Side-chain replacements in a minibinder against a Streptomyces anti-sigma factor antagonist

Our target was an anti-sigma factor antagonist from Streptomyces, possibly a single domain of it: MGVKDMPGVLPDSGRSAHSYSENGSTVVSFRGEIDLATAPAVRLHIDAATALPGARLIVDLRPAEFIDCAALSVLCRASRRLRDRQGAMVLVCAWSWHLRLLQAAGLGDCFRVAASMEDAHVLVRE

We started from this 66-residue minibinder: MLRFKATPKGFLLVYNGKSVRISDEQVDEIEPFIAANFEEMAQGEITDEDFDSFPEVLQELVRQLQ

Every structure and outcome here was computed, and no affinity was measured.

Let's look at the site. In the starting model, the binder's first strand lay along the target's F66 and I67, with binder R3 and K5 reaching target D35. Binder F11, on the second strand, rested against the target helix bearing W97, R100 and L101. The binder's first helix ran past target R100 and A104 and placed F38 among target C69, L72, S73, C76, A105 and L107. A script chose the replacements, and each candidate was built on and compared with the best design so far, which I'll call the baseline.

We begin with T7S and E31K, for which predicted binding was higher. On the binder's first strand, serine leaned on target F66 as threonine had. In the helix, E31 had formed a salt bridge with target R100, so lysine put like charges close together, but binder D24 now paired with that arginine. The new pairing may have compensated, though neither replacement can take the credit alone. Both went into the baseline.

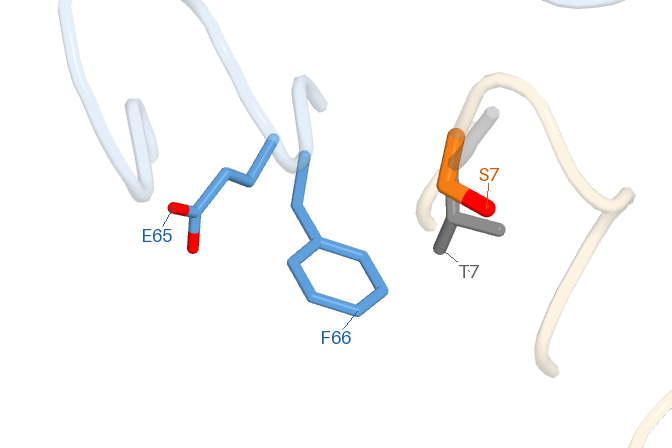
T7S beside target E65 and F66, with the old side chain gray, the new one orange and target residues blue. Dashes in these pictures mark polar contacts in a single prediction; the discussion ignores those that don't recur across predictions.

Introduced into the binder, A42V gave a predicted affinity that was compromised. Alanine, in the first helix, had touched target C69, and valine also reached target A70 and S73. Meanwhile, binder F38 lost touch with target C76. The branched side chain probably crowded this spot and unsettled its neighbor, so we kept alanine.

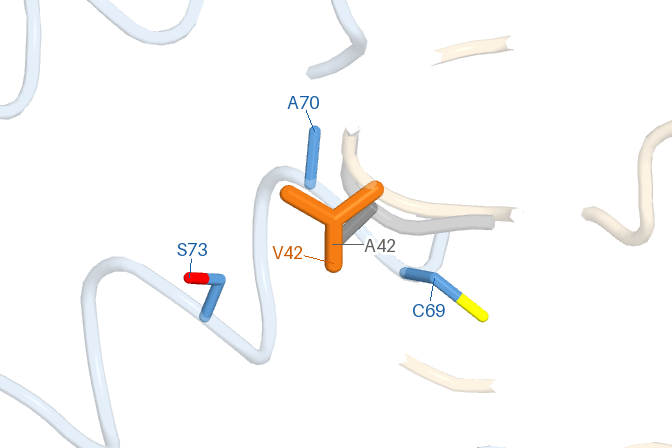
A42V with target C69, A70 and S73.

In comparison to the baseline, the candidate carrying A6Y and A42Y showed a large loss of predicted affinity. Binder A6 had shared a backbone hydrogen bond with target I67 and nestled against target W97 and L101, while binder A42 sat against target C69. With the tyrosines, the binder could not be placed reliably. Either ring may have been too large for its space.

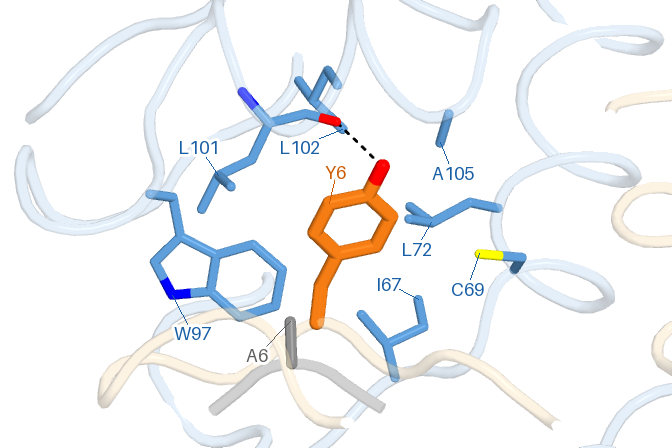
A6Y amid target I67, C69, L72, W97, L101, L102 and A105.

Carrying M1F and E39A, the binder formed a modelled interaction weaker than the baseline's. Its terminal methionine had lain against target L36, and E39 in its helix had grazed target S73. Neither new residue held a lasting contact. The flexible methionine may have fitted L36 better than a rigid ring, but the replacements weren't separated, and both were dropped.

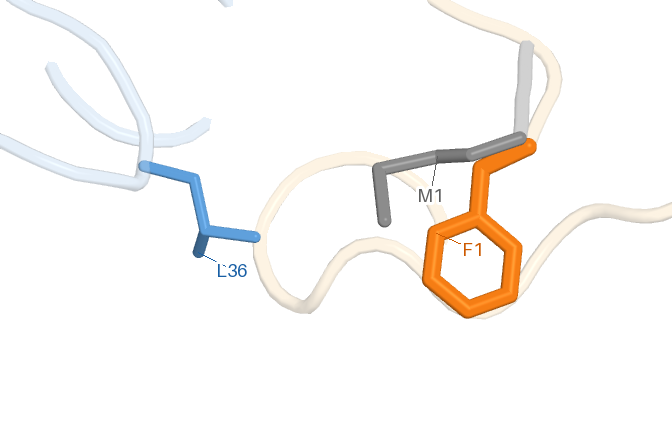
M1F and target L36.

When P8R was made, predicted binding went up sharply. Proline, in the loop between the binder's strands, had only brushed target E65 and W97. Arginine formed hydrogen bonds to the backbone of target R62, P63 and A64, made a salt bridge and a backbone hydrogen bond with target E65, and lay against target W95. Its long side chain and positive tip are well suited to exposed carbonyls beside an acid. The backbones of binder A6 and K9 also gained hydrogen bonds to target H98 and W97, respectively, suggesting that the whole loop had settled better. This became the baseline.

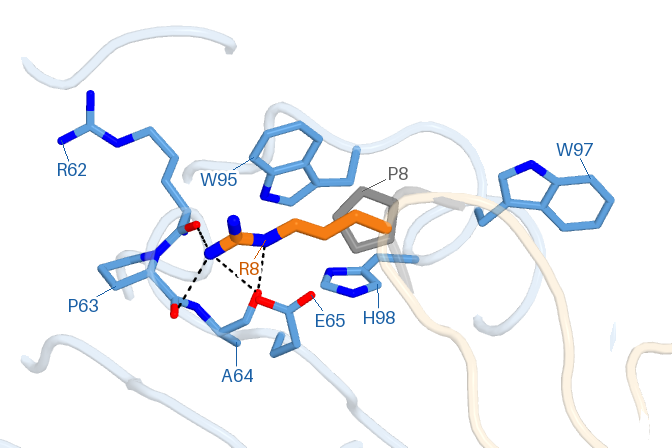
P8R with target R62, P63, A64, E65, W95, W97 and H98.

For K9E with A35S, predicted binding was much lower. The binder's loop lost its backbone hydrogen bond from position 9 to target W97, and binder A6 came away from target H98. In the helix, serine skimmed target A104, A105 and G106 just as alanine had. That put suspicion on the loop, although the pair alone couldn't settle it.

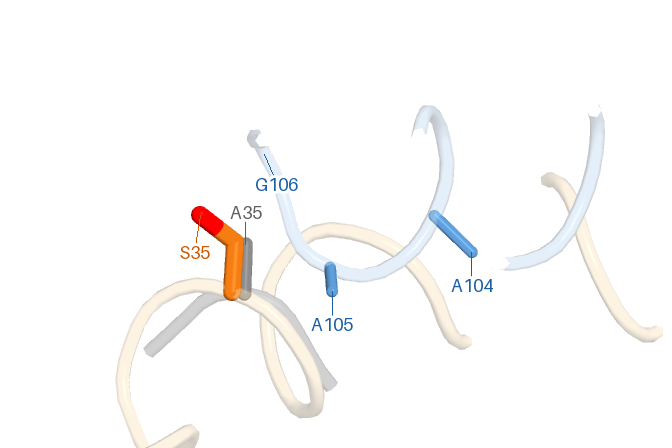
A35S near target A104, A105 and G106.

Introduced by itself, K9E gave a predicted affinity that was badly compromised, so A35S wasn't needed for such a loss. Again the bonds to target W97 and H98 disappeared, and binder R8 let go of target P63. Since lysine had bonded through its backbone, I would infer a shift in how the loop sat, rather than a missing charge pair. Lysine stayed.

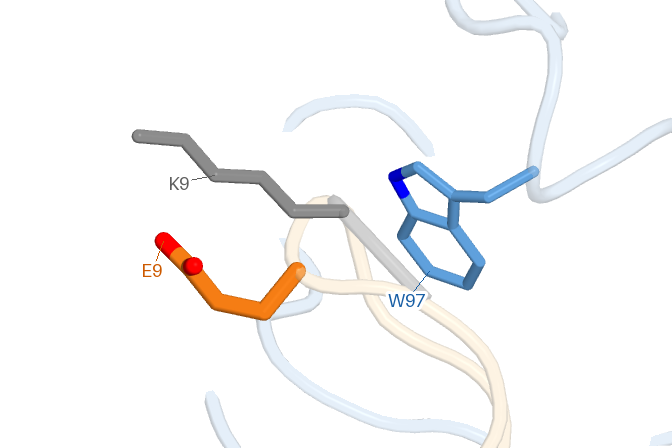
K9E beside target W97.

Against the baseline, the candidate with F11Y showed a large loss of computed affinity. Tyrosine on the binder's second strand kept phenylalanine's contacts with target W97, R100 and L101, and added hydrogen bonds to the backbone of the latter two. The contacts alone don't explain the loss. Perhaps burying a hydroxyl against a helix, whose backbone already has partners, cost more than it returned.

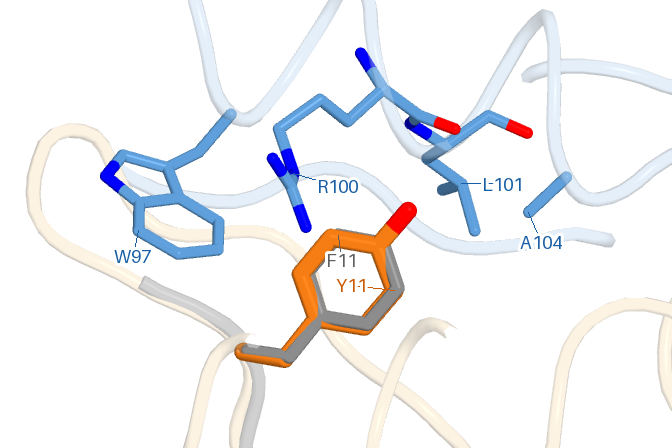
F11Y against target W97, R100, L101 and A104.

With D28S and M41L, both in the binder's first helix, the predicted interaction was weaker than the baseline's. Serine gave up aspartate's salt bridge to target R100, while leucine still met target C69 as methionine had. The lost charge pair is a plausible cause, but binder A6 also left target H98, and neither replacement was tried alone. We kept the baseline.

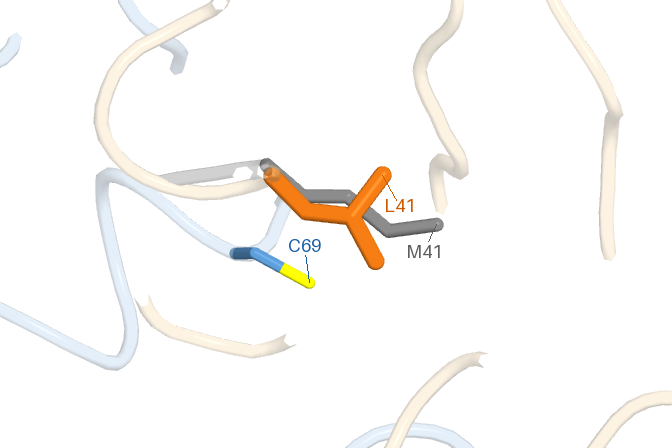
M41L next to target C69.

When R8G and G10E were made together, predicted binding stayed about where it was. Glycine surrendered the arginine's hydrogen bonds and salt bridge along target R62 to E65, and glutamate, at the start of the binder's second strand, only grazed target F66 and W97. Elsewhere, binder R3 paired with target E33, and binder D24 gained a backbone hydrogen bond to target R100. These may have compensated, but they hardly explain why losing so much cost so little. The baseline stood.

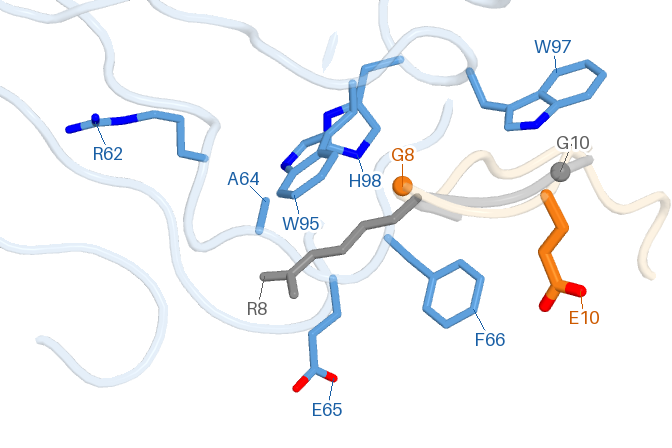
R8G and G10E with target R62, A64, E65, F66, W95, W97 and H98.

For R8G paired with F38Y, predicted binding was far lower. The arginine's network vanished again, and this time so did the binder's hydrogen bonds to target W97 and H98. Tyrosine stayed in the pocket around target L72 and L107 but lost target S73. A hydroxyl may be unwelcome in that largely nonpolar pocket, though the disturbed loop could also account for the result.

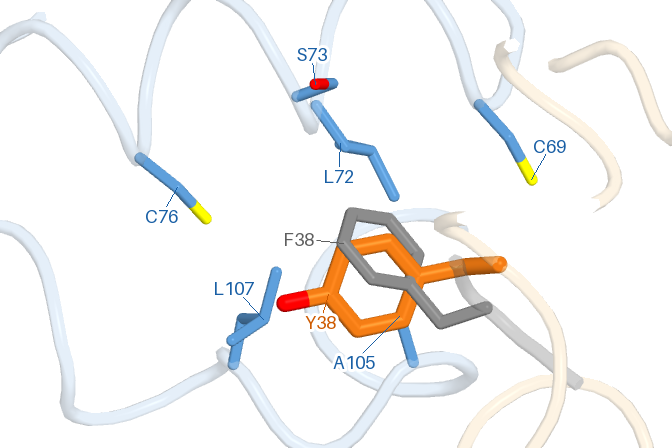
F38Y among target C69, L72, S73, C76, A105 and L107.

Introduced together, K5R and R8S left the predicted affinity compromised. On the binder's first strand, arginine kept lysine's contacts with target E33 and F66 and added a salt bridge to target D35. Serine, however, was too short to reproduce the bonds of binder R8, and the hydrogen bonds to target W97 and H98 went too. The extra salt bridge apparently didn't make up for the looser loop.

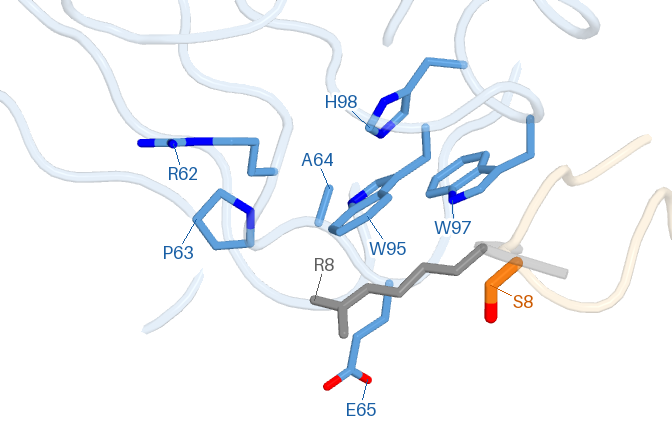
R8S with target R62, P63, A64, E65, W95, W97 and H98.

Compared with the baseline, the binder carrying K9I and F11L showed a loss of predicted affinity. Isoleucine lacked the backbone bond to target W97. Leucine retained only target L101, where phenylalanine had also covered W97 and R100, and binder R8 lost its bonds to target P63 and A64. Either poorer coverage or a shifted loop could have been responsible, and neither replacement was kept.

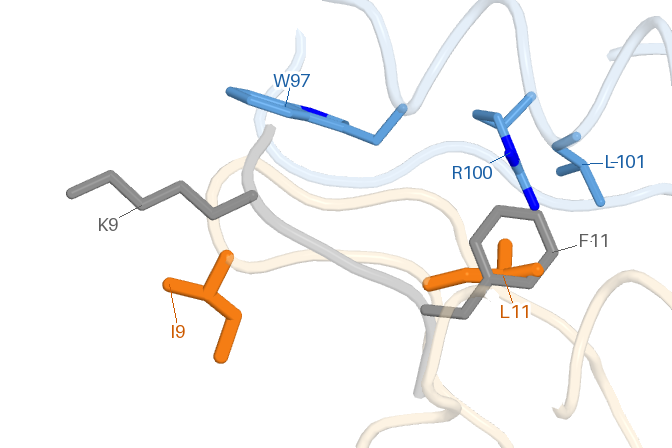
F11L and K9I near target W97, R100 and L101.

Carrying F4I and E39I, the binder formed a modelled interaction stronger than the baseline's. Position 4, on the binder's first strand, only skimmed target D68 and C69 afterward, and position 39 lost its slight contact with target S73. The one addition was binder V27 against target W97, so direct contacts say little about the gain. Isoleucine favors strands and may have helped the binder's own packing, but that is conjecture. Both replacements joined the baseline.

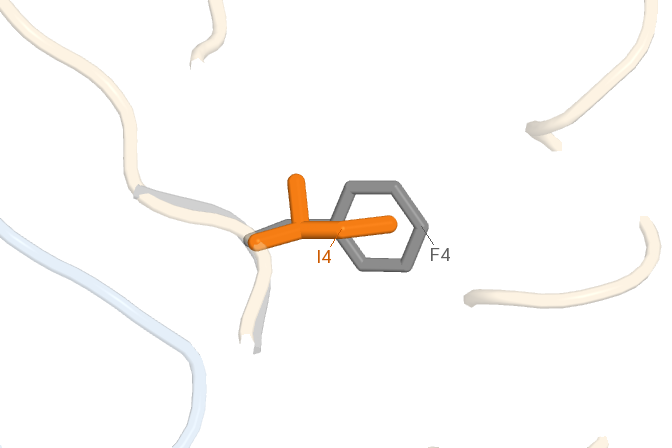
F4I, with no target residue close enough to be drawn.

When K9E was made on this new baseline, predicted binding went down steeply. As before, the backbone bond to target W97 was lost and binder A6 parted from target H98. Binder A6 and R8 now leaned on W97, which suggests the same kind of loop rearrangement. Lysine was retained.

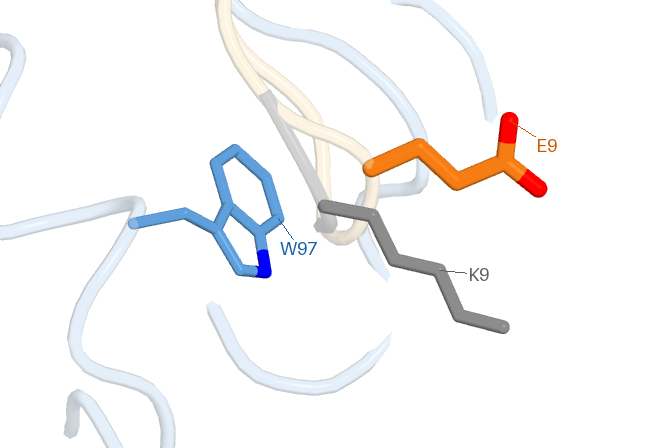
K9E and target W97.

For A42H, predicted binding was much lower. Where alanine had fitted against target C69, histidine made no stable contact, and far from the replacement, binder K5 left target F66 and binder A6 left target H98. Together with the valine and tyrosine candidates, this suggested that extra bulk at this point of the helix displaces the binder.

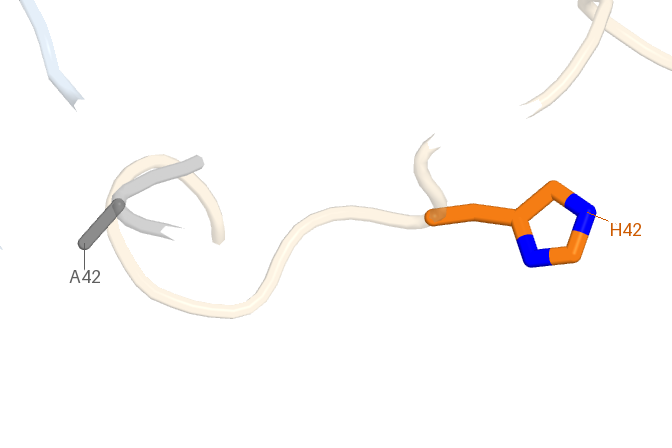
A42H, with the old binder laid onto the new pose and no target residue close enough to be drawn.

Introduced with F11M, K9E gave a predicted affinity that was essentially conserved. Here glutamate kept the backbone hydrogen bond to target W97, methionine covered target W97, R100 and L101 as phenylalanine had, and binder D24 bonded with R100. A flexible neighbor may have let the loop accommodate glutamate. With no gain, the baseline remained.

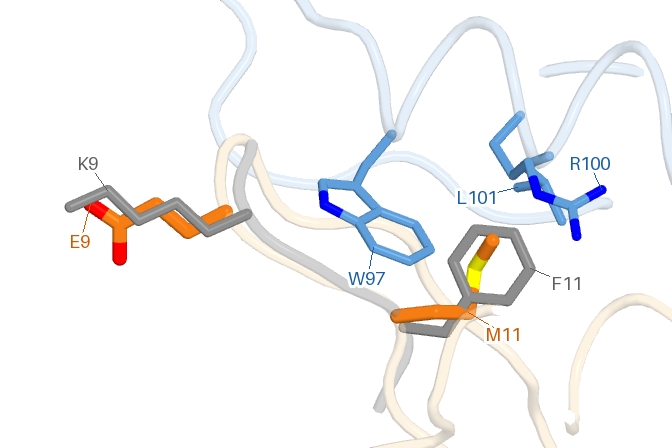
F11M and K9E with target W97, R100 and L101.

In comparison to the baseline, the candidate with K9E and G10A showed no real change in predicted affinity. Alanine only brushed target W97, as glycine had, and binder R3 gained a salt bridge to target E33. Once more glutamate held the backbone bond to W97, perhaps because alanine restricted the turn. Across the K9E candidates, then, the outcome tracked that bond rather than the charge. This pair wasn't adopted.

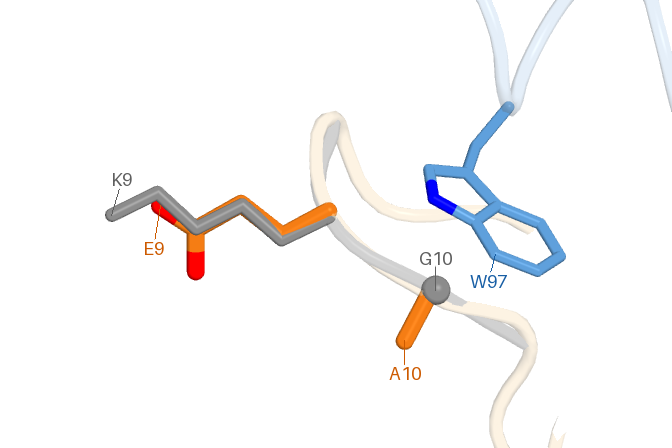
K9E and G10A beside target W97.

The best design overall was therefore the baseline carrying F4I, T7S, P8R, E31K and E39I. It was predicted to bind far better than the start, with a confidently modelled interface.

Here is its sequence: MLRIKASRKGFLLVYNGKSVRISDEQVDEIKPFIAANFIEMAQGEITDEDFDSFPEVLQELVRQLQ

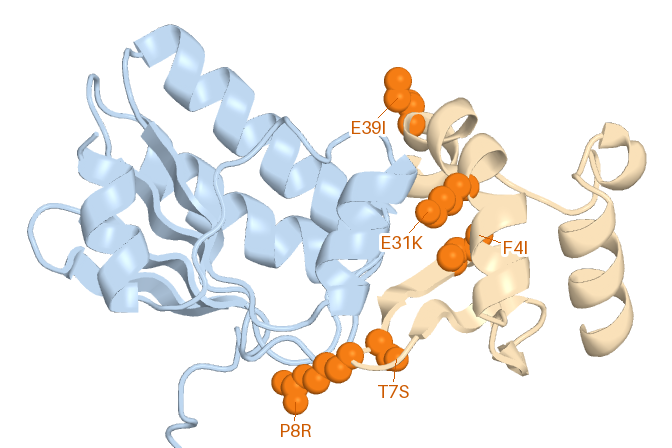
The whole final complex, with the target pale blue, the binder pale orange and the side chains that differ from the start as orange spheres.

So what does this target want? The predictions favor a binder strand along target F66 and I67, with alanine at position 6 and basic residues at 3 and 5 facing target D68 and E33. They favor arginine at binder position 8, reaching the backbone and acid of target R62 to E65, although glycine there was tolerated alongside G10E. They also favor a loop that keeps its backbone bonds to target W97 and H98, which lysine at position 9 supported and glutamate managed only with a changed neighbor.

On the nonpolar surfaces, the predictions favor phenylalanine at binder position 11 over target W97, R100 and L101, with methionine tolerated alongside K9E. They favor keeping binder F38 in the pocket around target L72 and L107, I34 against target A104 and A105, and a small alanine at 42 against target C69. Binder D28 also looks worth keeping near target R100, though the evidence for it, as for A6 and F38, came from paired replacements. What they argue against is bulk at binder position 42, tyrosine at 11 and possibly at 6 or 38, and K9E on its own.